# Tuning a minibinder against a clostridial MarR-type protein

The surface this binder covers has three parts: the exposed edge of a β-sheet, a patch of tyrosines and prolines beside it, and neighboring helices that mix nonpolar and charged side chains. It belongs to an HTH marR-type domain-containing protein from Clostridia.

The target sequence, possibly one domain of the protein: MTQGGNDYTFTTFEASDIMHRAASFCRASNSSHEYGNGESYTATEVHFLKYVVENPGISAIELAHSWNKTRAAATQMLTKLERSGLLYRGRERYNEKKVLYYPTEKGLELHEMHRSYDTENFGKFISYLEQRFTKEQIESAFQILQAYSDYHMQMDEFK

The starting minibinder, 91 residues long: MLREKLKELIEKVLNSPAKIAAFRPNVKSEDGEIEANFIIKLLKDGKLKAWVFVKDKKGEIYTSSIEVPAEKLSIEEIVERIIKEFEELLS

Structure prediction before any mutation:
């Protein structure tokens, strides 16, 4: 529908449908994988670990917010990663009530294994996209996906 | 020995694509071994951040951190600042 030069080739309903279907396929790929250390982890678990590696000293509440999880769900996942020796918890010297999470050496090692695996396997999809789209288009698409997450996090703040 | 290992860790962080490294040294005191950990990360703004960790006798882990302008300091100066932070955490 055309209104003053801001017309799209898709309707809002079609865009919503595309997002829901993409999310469904993304969720289906969240099976466990062995990263060469004799243990298996889901994609969600290793991306959780990645987030802690990128943000050492994060709390369960902060992680829950960033991943749209309840505090209980985030704590459960952090506890699993800690039991696996990938994370440890600590307290700041002058704020002993706040529990923070940090990667161990084993956690950094698993993170590198995940990065290598993901680069190879998700890289096949990126290559498929590069056959159909410019790099600028692909970059913009992922920026839009990030904006989707940001929008929903912002809506939670207004509740 | 701690200083040498921290120097190696800093060099690893500065020269690797991962920009982060950790290690668990063997640190001794008069009352036995101190369980300690170090994490060093190169930040996007070019500063280097170090976290130091000590486990007390009850098993609680205490942490402290310091950011240093790595581009303006020698590796030896960076190491000494990290060690100072670690020693303050022990006190």
């Amino acid at each position: 529908m055309t209104q003053g030069g801001n017309d799209y080739t898709f309707t809002t309903f079609e865009a919503s449908d595309i997002m829901h279907r993409a999310a469904s396929f993304c969720r289906a790929s969240n099976s466990s994988h062995e990263y060469g250390n004799g243990e298996s982890y889901t994609a969600t678990e290793v991306h959780f670990l990645k987030y802690v590696v990128e943000n050492p000293g994060i709390s369960a509440i902060e992680l829950a917010h960033s991943w749209n999880k309840t505090r209980a769900a985030a704590t459960q996942m952090l506890t699993k990663l800690e039991r696996s020796g990938l994370l440890y918890r600590g307290r700041e010297r002058y704020n002993e009530k706040k529990v923070l999470y940090y990667p161990t050496e084993k956690g950094l090692e698993l993170h590198e294994m995940h990065r290598s695996y993901d680069t190879e396997n998700f890289g096949k999809f990126i290559s498929y996209l590069e056959q159909r789209f410019t790099k600028e288009q692909i970059e913009s698409a992922f920026q839009i996906l990030q904006a989707y997450s940001d929008y929903h996090m912002q809506m939670d703040e207004f509740k | 020995m701690l200083r040498e290992k921290l120097k190696e860790l800093i060099e690893k962080v500065l020269n690797s694509p991962a920009k982060i490294a950790a290690f668990r040294p063997n640190v001794k005191s008069e009352d036995g071994e101190i369980e300690a950990n170090f994490i060093i990360k190169l930040l996007k703004d070019g500063k280097l951040k170090a976290w130091v960790f000590v486990k007390d006798k009850k098993g609680e882990i205490y942490t402290s951190s310091i950011e240093v302008p790595a581009e303006k300091l020698s590796i030896e100066e960076i190491v000494e600042r990290i060690i100072k932070e670690f020693e303050e955490l022990l006190s």

All structures and outcomes here are computed, and none has been tested in the lab. In each round, a script makes replacements in the current lead, the best design so far. Replacements always refer to the binder.

## Round 1: T63E/S91I

The binder's T63, on strand 4, forms backbone hydrogen bonds with target R91 and R93 and rests against Y102. Its terminal S91 only grazes target R93.

Predicted affinity is lower, so the starting design remains the current lead. The variant cannot be placed on the target with confidence, leaving no contacts to interpret. A charge beside the target's Y102 ring may be costly.

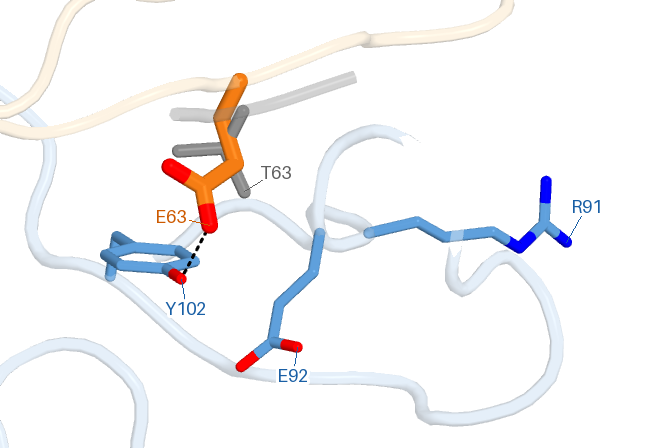
T63E beside target R91, E92 and Y102, with the old side chain in gray, the new one in orange and target residues in blue. Here and below, any dashes link polar atoms that lie close in one sampled model; some don't hold up in repeat predictions, and the text doesn't count them.

## Round 2: I39M/E88D

On binder strand 2, I39 touches target P103. On helix 2, the backbone of E88 hydrogen-bonds to target R93.

The calculation sees little difference, and neither replacement is kept. M39 reaches target P56 as well as P103, with no evident benefit. D88 retains the backbone bond, which need not depend on side-chain length.

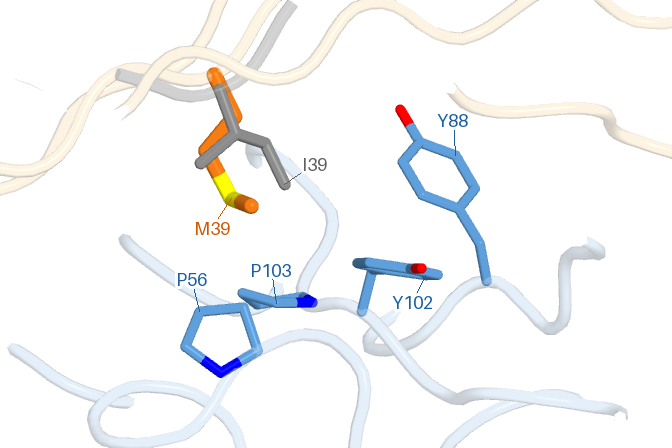
I39M among target P56, Y88, Y102 and P103.

## Round 3: A18D/I39L

A18 sits in a binder loop, scarcely reaching target E112, while I39 leans on target P103.

This pair is predicted to boost binding, and both replacements enter the current lead. D18 forms a salt bridge with target R115, hydrogen-bonds to H111 and touches V53, though it lies near the like-charged E112. L39 spans target P56, Y102 and P103, and binder A22 now meets target E105. The polar pairing, the broader nonpolar fit or both could explain the gain.

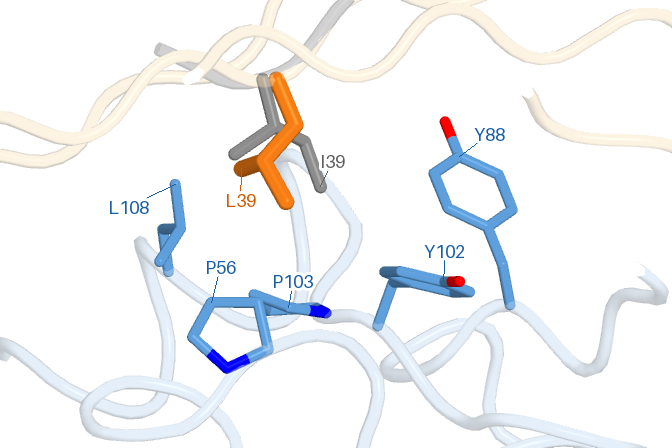
I39L with target P56, Y88, Y102, P103 and L108.

## Round 4: D18K/A22L

D18 bonds with target H111 and R115. A22, on binder strand 1, lies against target E105.

Predicted affinity is far lower, and the pair is dropped. K18 touches target E112 but loses the aspartate's bonds, while L22 contacts target T104 and E105. Packing also slips elsewhere, including between binder I20 and target V53. A positive charge near the target's R115 is a likely culprit, though the leucine may contribute.

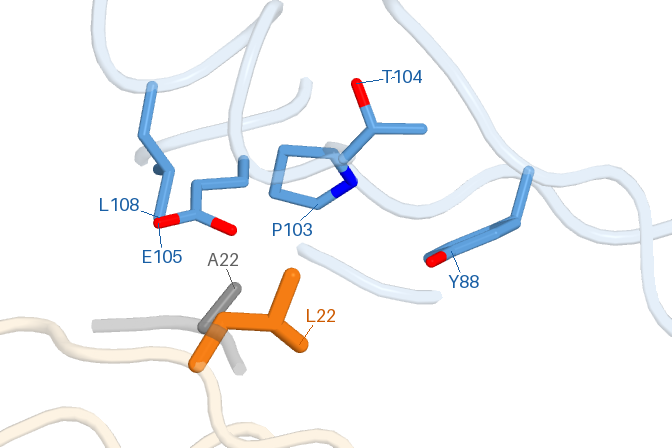
A22L near target Y88, T104, E105 and L108.

## Round 5: F23I/F53Y

F23, on binder strand 1, only brushes target E105. F53, on strand 3, sits against target Y88 and Y102.

Predicted binding is essentially unchanged, and the current lead stands. I23 remains peripheral. Y53 keeps target Y88 but leaves Y102, which gains a hydrogen bond from binder T63, and binder A22 loses target E105. These shifts may roughly cancel.

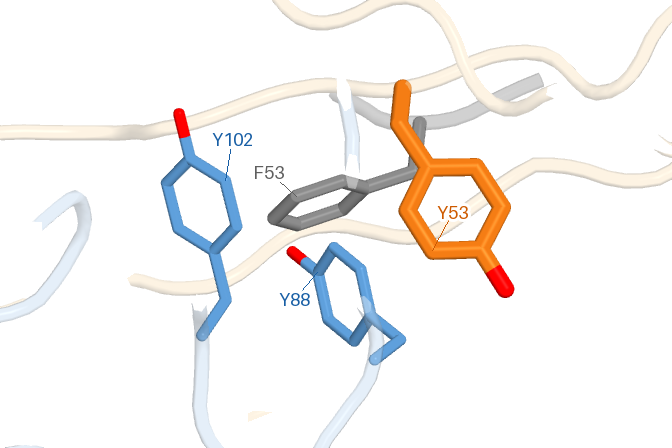
F53Y beside target Y88 and Y102.

## Round 6: D18F/L89V

The loop's D18 pairs with target H111 and R115, and L89, on binder helix 2, rests on target R93.

The calculation disfavors this variant, so it is set aside. F18 lies against target H111, E112 and R115 but cannot supply the carboxylate's bonds. The shorter V89 hardly reaches target R93, which also loses its bonds to the backbone of binder E88 and S91. Either site could account for the decline.

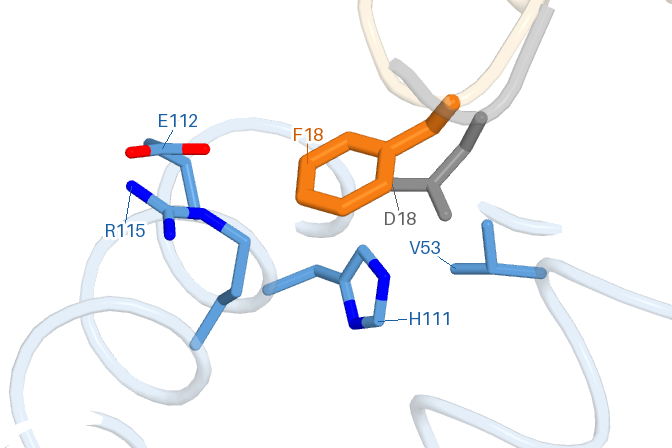
D18F with target V53, H111, E112 and R115.

## Round 7: Y62W/T63V

Both positions are on binder strand 4. Y62 contacts target R91 and E96, while T63 touches target E92 and Y102 and pairs with the target's backbone.

Predicted affinity is higher, making this the current lead. W62 lies on target R91. V63 preserves the backbone pairing and contacts target R91 and Y102. Valine is shaped like threonine but lacks the hydroxyl, which may suit the neighboring ring, and tryptophan offers arginine a broad face. The two effects cannot be separated.

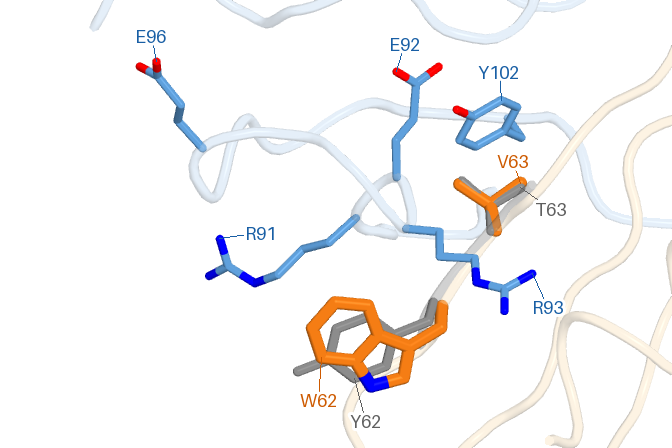
Y62W/T63V along target R91, E92, R93, E96 and Y102.

## Round 8: L39I/F53W

In the current lead, L39 covers target P56 and P103, and F53 covers target Y88 and Y102.

Together the replacements are predicted to diminish binding sharply, and both are discarded. I39 touches only target Y102, and W53 only Y88. Binder N37 also loses its hydrogen bond and packing with target Y88. The larger ring and altered branching probably disturb a close fit.

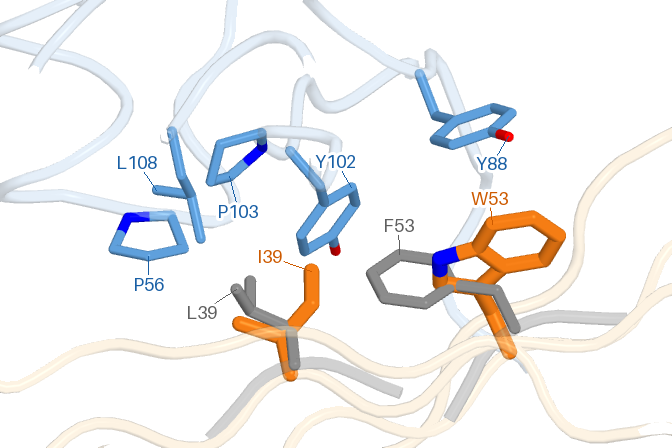
L39I/F53W facing target P56, Y88, Y102 and P103.

## Round 9: D18L/K41R

D18 holds target H111 and R115, while K41, on binder strand 2, lies along target P56.

Predicted affinity is lower, leaving the current lead in place. L18 merely touches target H111. R41 moves from target P56 to E54 and hydrogen-bonds to the backbone of V53 and E54. Those new bonds apparently fail to make up for what is lost.

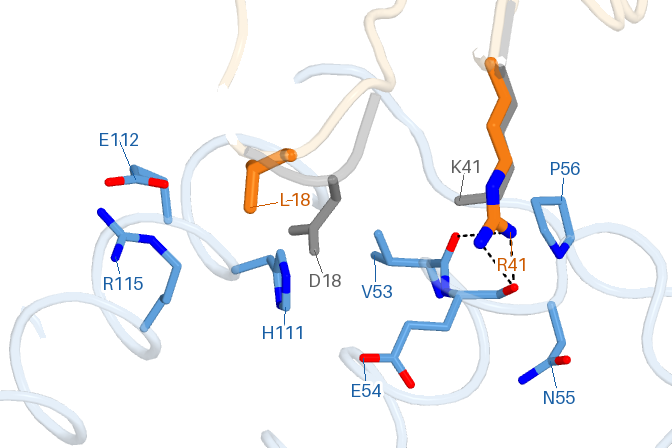
D18L/K41R with target V53, E54, P56, H111 and R115.

## Round 10: A22S/V63I

The binder's A22 meets target E105, and V63 fits against target R91 and Y102.

This combination is disfavored by the calculation and goes no further. S22 still touches target E105, while I63 keeps the backbone pairing and adds target G90. The contacts do not explain the decline, though an unpartnered hydroxyl or a little crowding might.

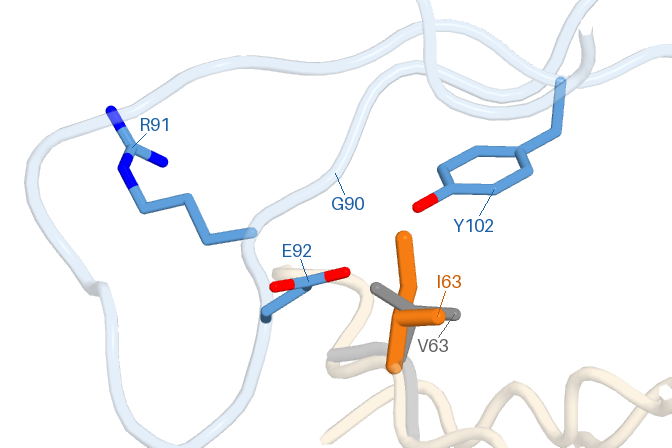
V63I beside target G90, R91, E92 and Y102.

## Round 11: A21I/F53Y

A21, on binder strand 1, makes only glancing contact with target L108. F53 spans target Y88 and Y102.

Predicted affinity is much lower, and the current lead holds. I21 stays marginal, Y53 loses target Y102, and binder N37 lets go of target Y88. F53Y was part of a neutral pair in round 5, so the hydroxyl alone is an incomplete explanation. A21I or the changed strand 4 may matter.

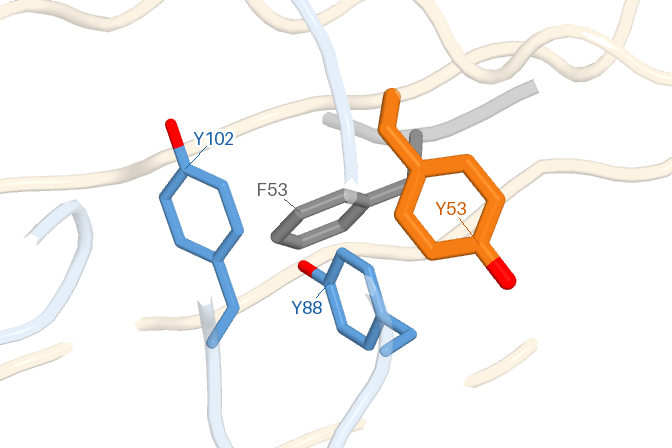
F53Y with the rings of target Y88 and Y102.

## Round 12: N37H/L39A

On binder strand 2, N37 touches and hydrogen-bonds to target Y88, while L39 contacts target P56 and P103.

The calculation strongly disfavors the pair, and neither is retained. H37 meets target Y88 without the hydrogen bond, A39 makes no lasting contact, and binder A22 loses target E105. Alanine probably leaves a gap over the prolines, compounding the missing bond.

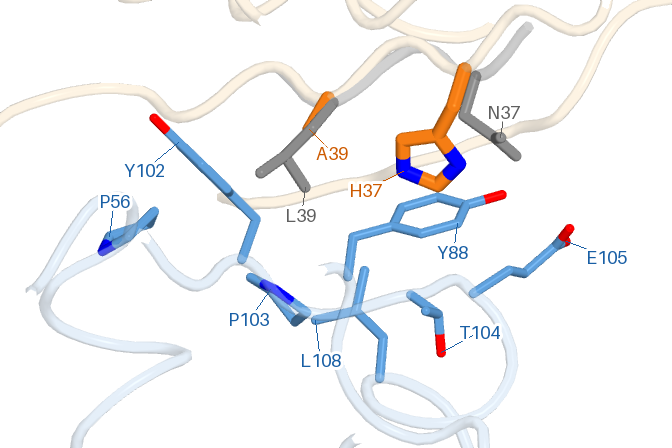
N37H/L39A opposite target P56, Y88, Y102 and P103.

## Round 13: A22N/S91N

A22 rests on target E105, and the binder's terminal S91 just skims target R93.

These replacements are predicted to diminish binding and are left behind. N22 hydrogen-bonds to the backbone of target P103 and touches T104 and E105, while N91 has no stable partner. The new bond may not repay the cost of pulling an amide out of water.

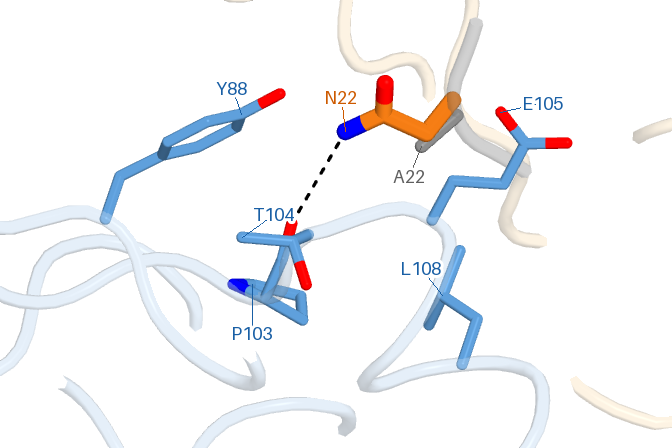
A22N near target P103, T104, E105 and L108.

## Round 14: N37K/V63Y

The binder's N37 hydrogen-bonds to target Y88, and V63 sits against target R91 and Y102.

With far lower predicted affinity, the variant is dropped. K37 touches target Y88 but loses the bond. Y63 keeps the backbone pairing, spreads onto target G90 and E92, and hydrogen-bonds to Y102, yet binder F53 parts from target Y88. The bulky tyrosine may gain its contacts at the expense of the surrounding fit.

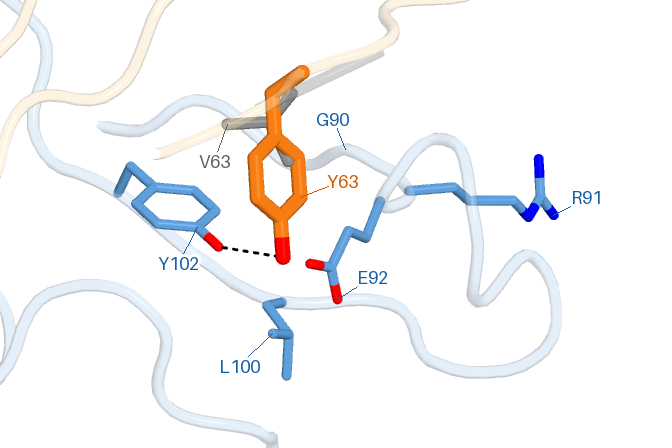
V63Y among target G90, R91, E92, L100 and Y102.

## Round 15: A22I/F53L

The small A22 reaches only target E105, while F53 contacts target Y88 and Y102.

The calculation favors this pair, which joins the current lead. I22 extends across target Y88, T104, E105 and L108. L53 keeps both tyrosine contacts, and the backbone of binder S91 bonds to target R93. Isoleucine plausibly fills space that alanine left open, perhaps helped by the smaller residue at 53, but neither was tried alone.

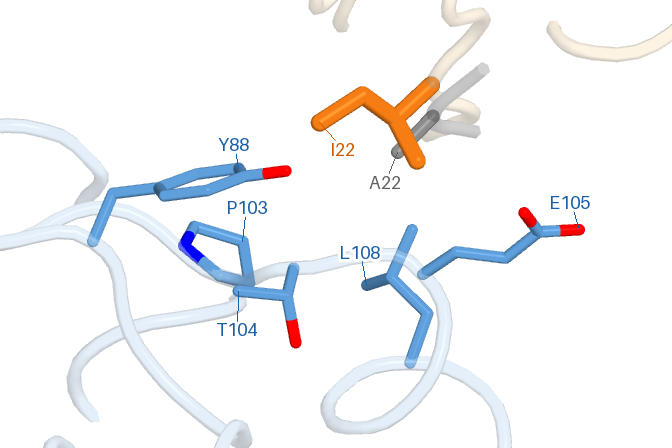
A22I with target Y88, T104, E105 and L108.

## Round 16: K41Y/W51I

K41 lies along target E54 and P56. W51, on binder strand 3, bridges target P56 and Y102.

Predicted affinity falls steeply, so the current lead is unchanged. Y41 keeps only target P56, and I51 only Y102. Binder D18 also loses its bond to target H111, and binder I22 leaves target Y88. Removing the broad tryptophan ring or adding the tyrosine may shift how the whole sheet sits.

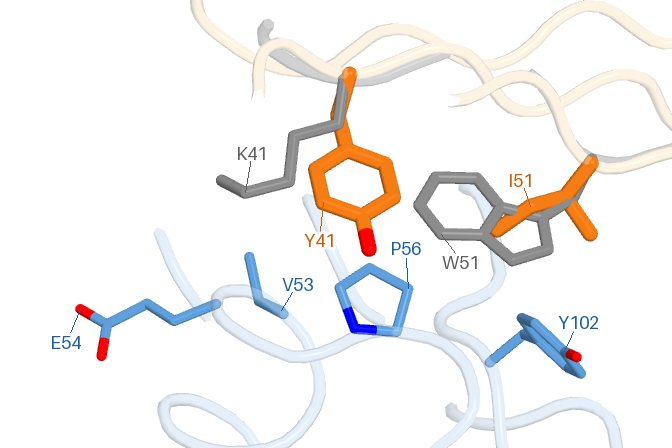
K41Y/W51I facing target V53, E54, P56 and Y102.

## Round 17: D18P/V63R

D18 bonds with target H111 and R115. V63 touches target G90, R91 and Y102 and pairs with the R91 backbone.

The pair is heavily disfavored by the calculation and is not adopted. No reliable bound arrangement emerges, so any explanation is tentative. Proline removes the carboxylate and constrains the loop, while arginine brings bulk and positive charge close to target R91.

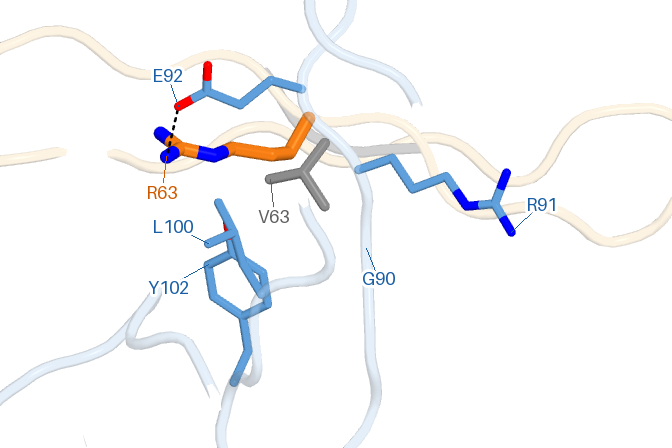
V63R beside target G90, R91, E92, L100 and Y102.

## What this target wants from a binder

The best design overall comes from round 15. It carries A18D/A22I/I39L/F53L/Y62W/T63V, with a confidently modelled interface and much higher predicted affinity than the start.

Its sequence: MLREKLKELIEKVLNSPDKIAIFRPNVKSEDGEIEANFLIKLLKDGKLKAWVLVKDKKGEIWVSSIEVPAEKLSIEEIVERIIKEFEELLS

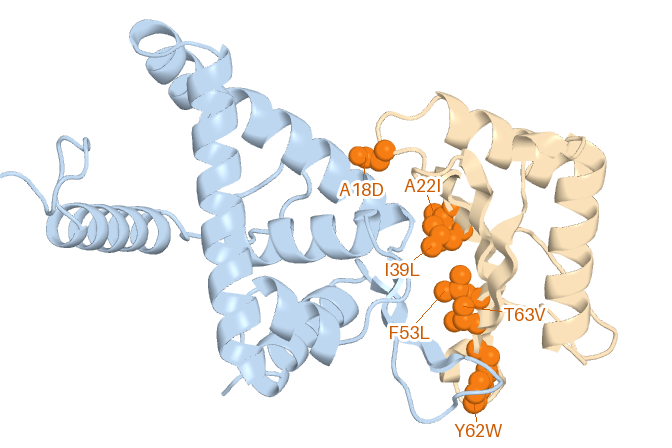
The whole final complex, with the target in pale blue, the binder in pale orange and side chains that differ from the start as orange spheres.

Because replacements came in pairs, preferences at single positions are inferences. Along the target's sheet edge, the predictions favor a paired strand, with binder I61 and V63 bonding to the backbone of target R91. Binder E60 adds a salt bridge to that arginine, W62 lies against it, and the binder's C-terminal end holds target R93. Position 63 seems to need a compact side chain such as valine or threonine: variants with glutamate, isoleucine, tyrosine or arginine all fare worse.

Over the target's tyrosines, prolines and nearby L108, the predictions favor well-fitted nonpolar residues: binder I20, I22, L39, W51 and L53, flanked by K41. Variants with polar residues at 22, alanine at 39, isoleucine at 51 or tryptophan at 53 are disfavored.

Two polar positions complete the picture. The predictions favor aspartate at binder 18, facing target H111 and R115, and asparagine at 37, bonding to target Y88. Every variant that replaces either has lower predicted affinity, even when it gains contacts elsewhere, which argues against trading these bonds for extra bulk.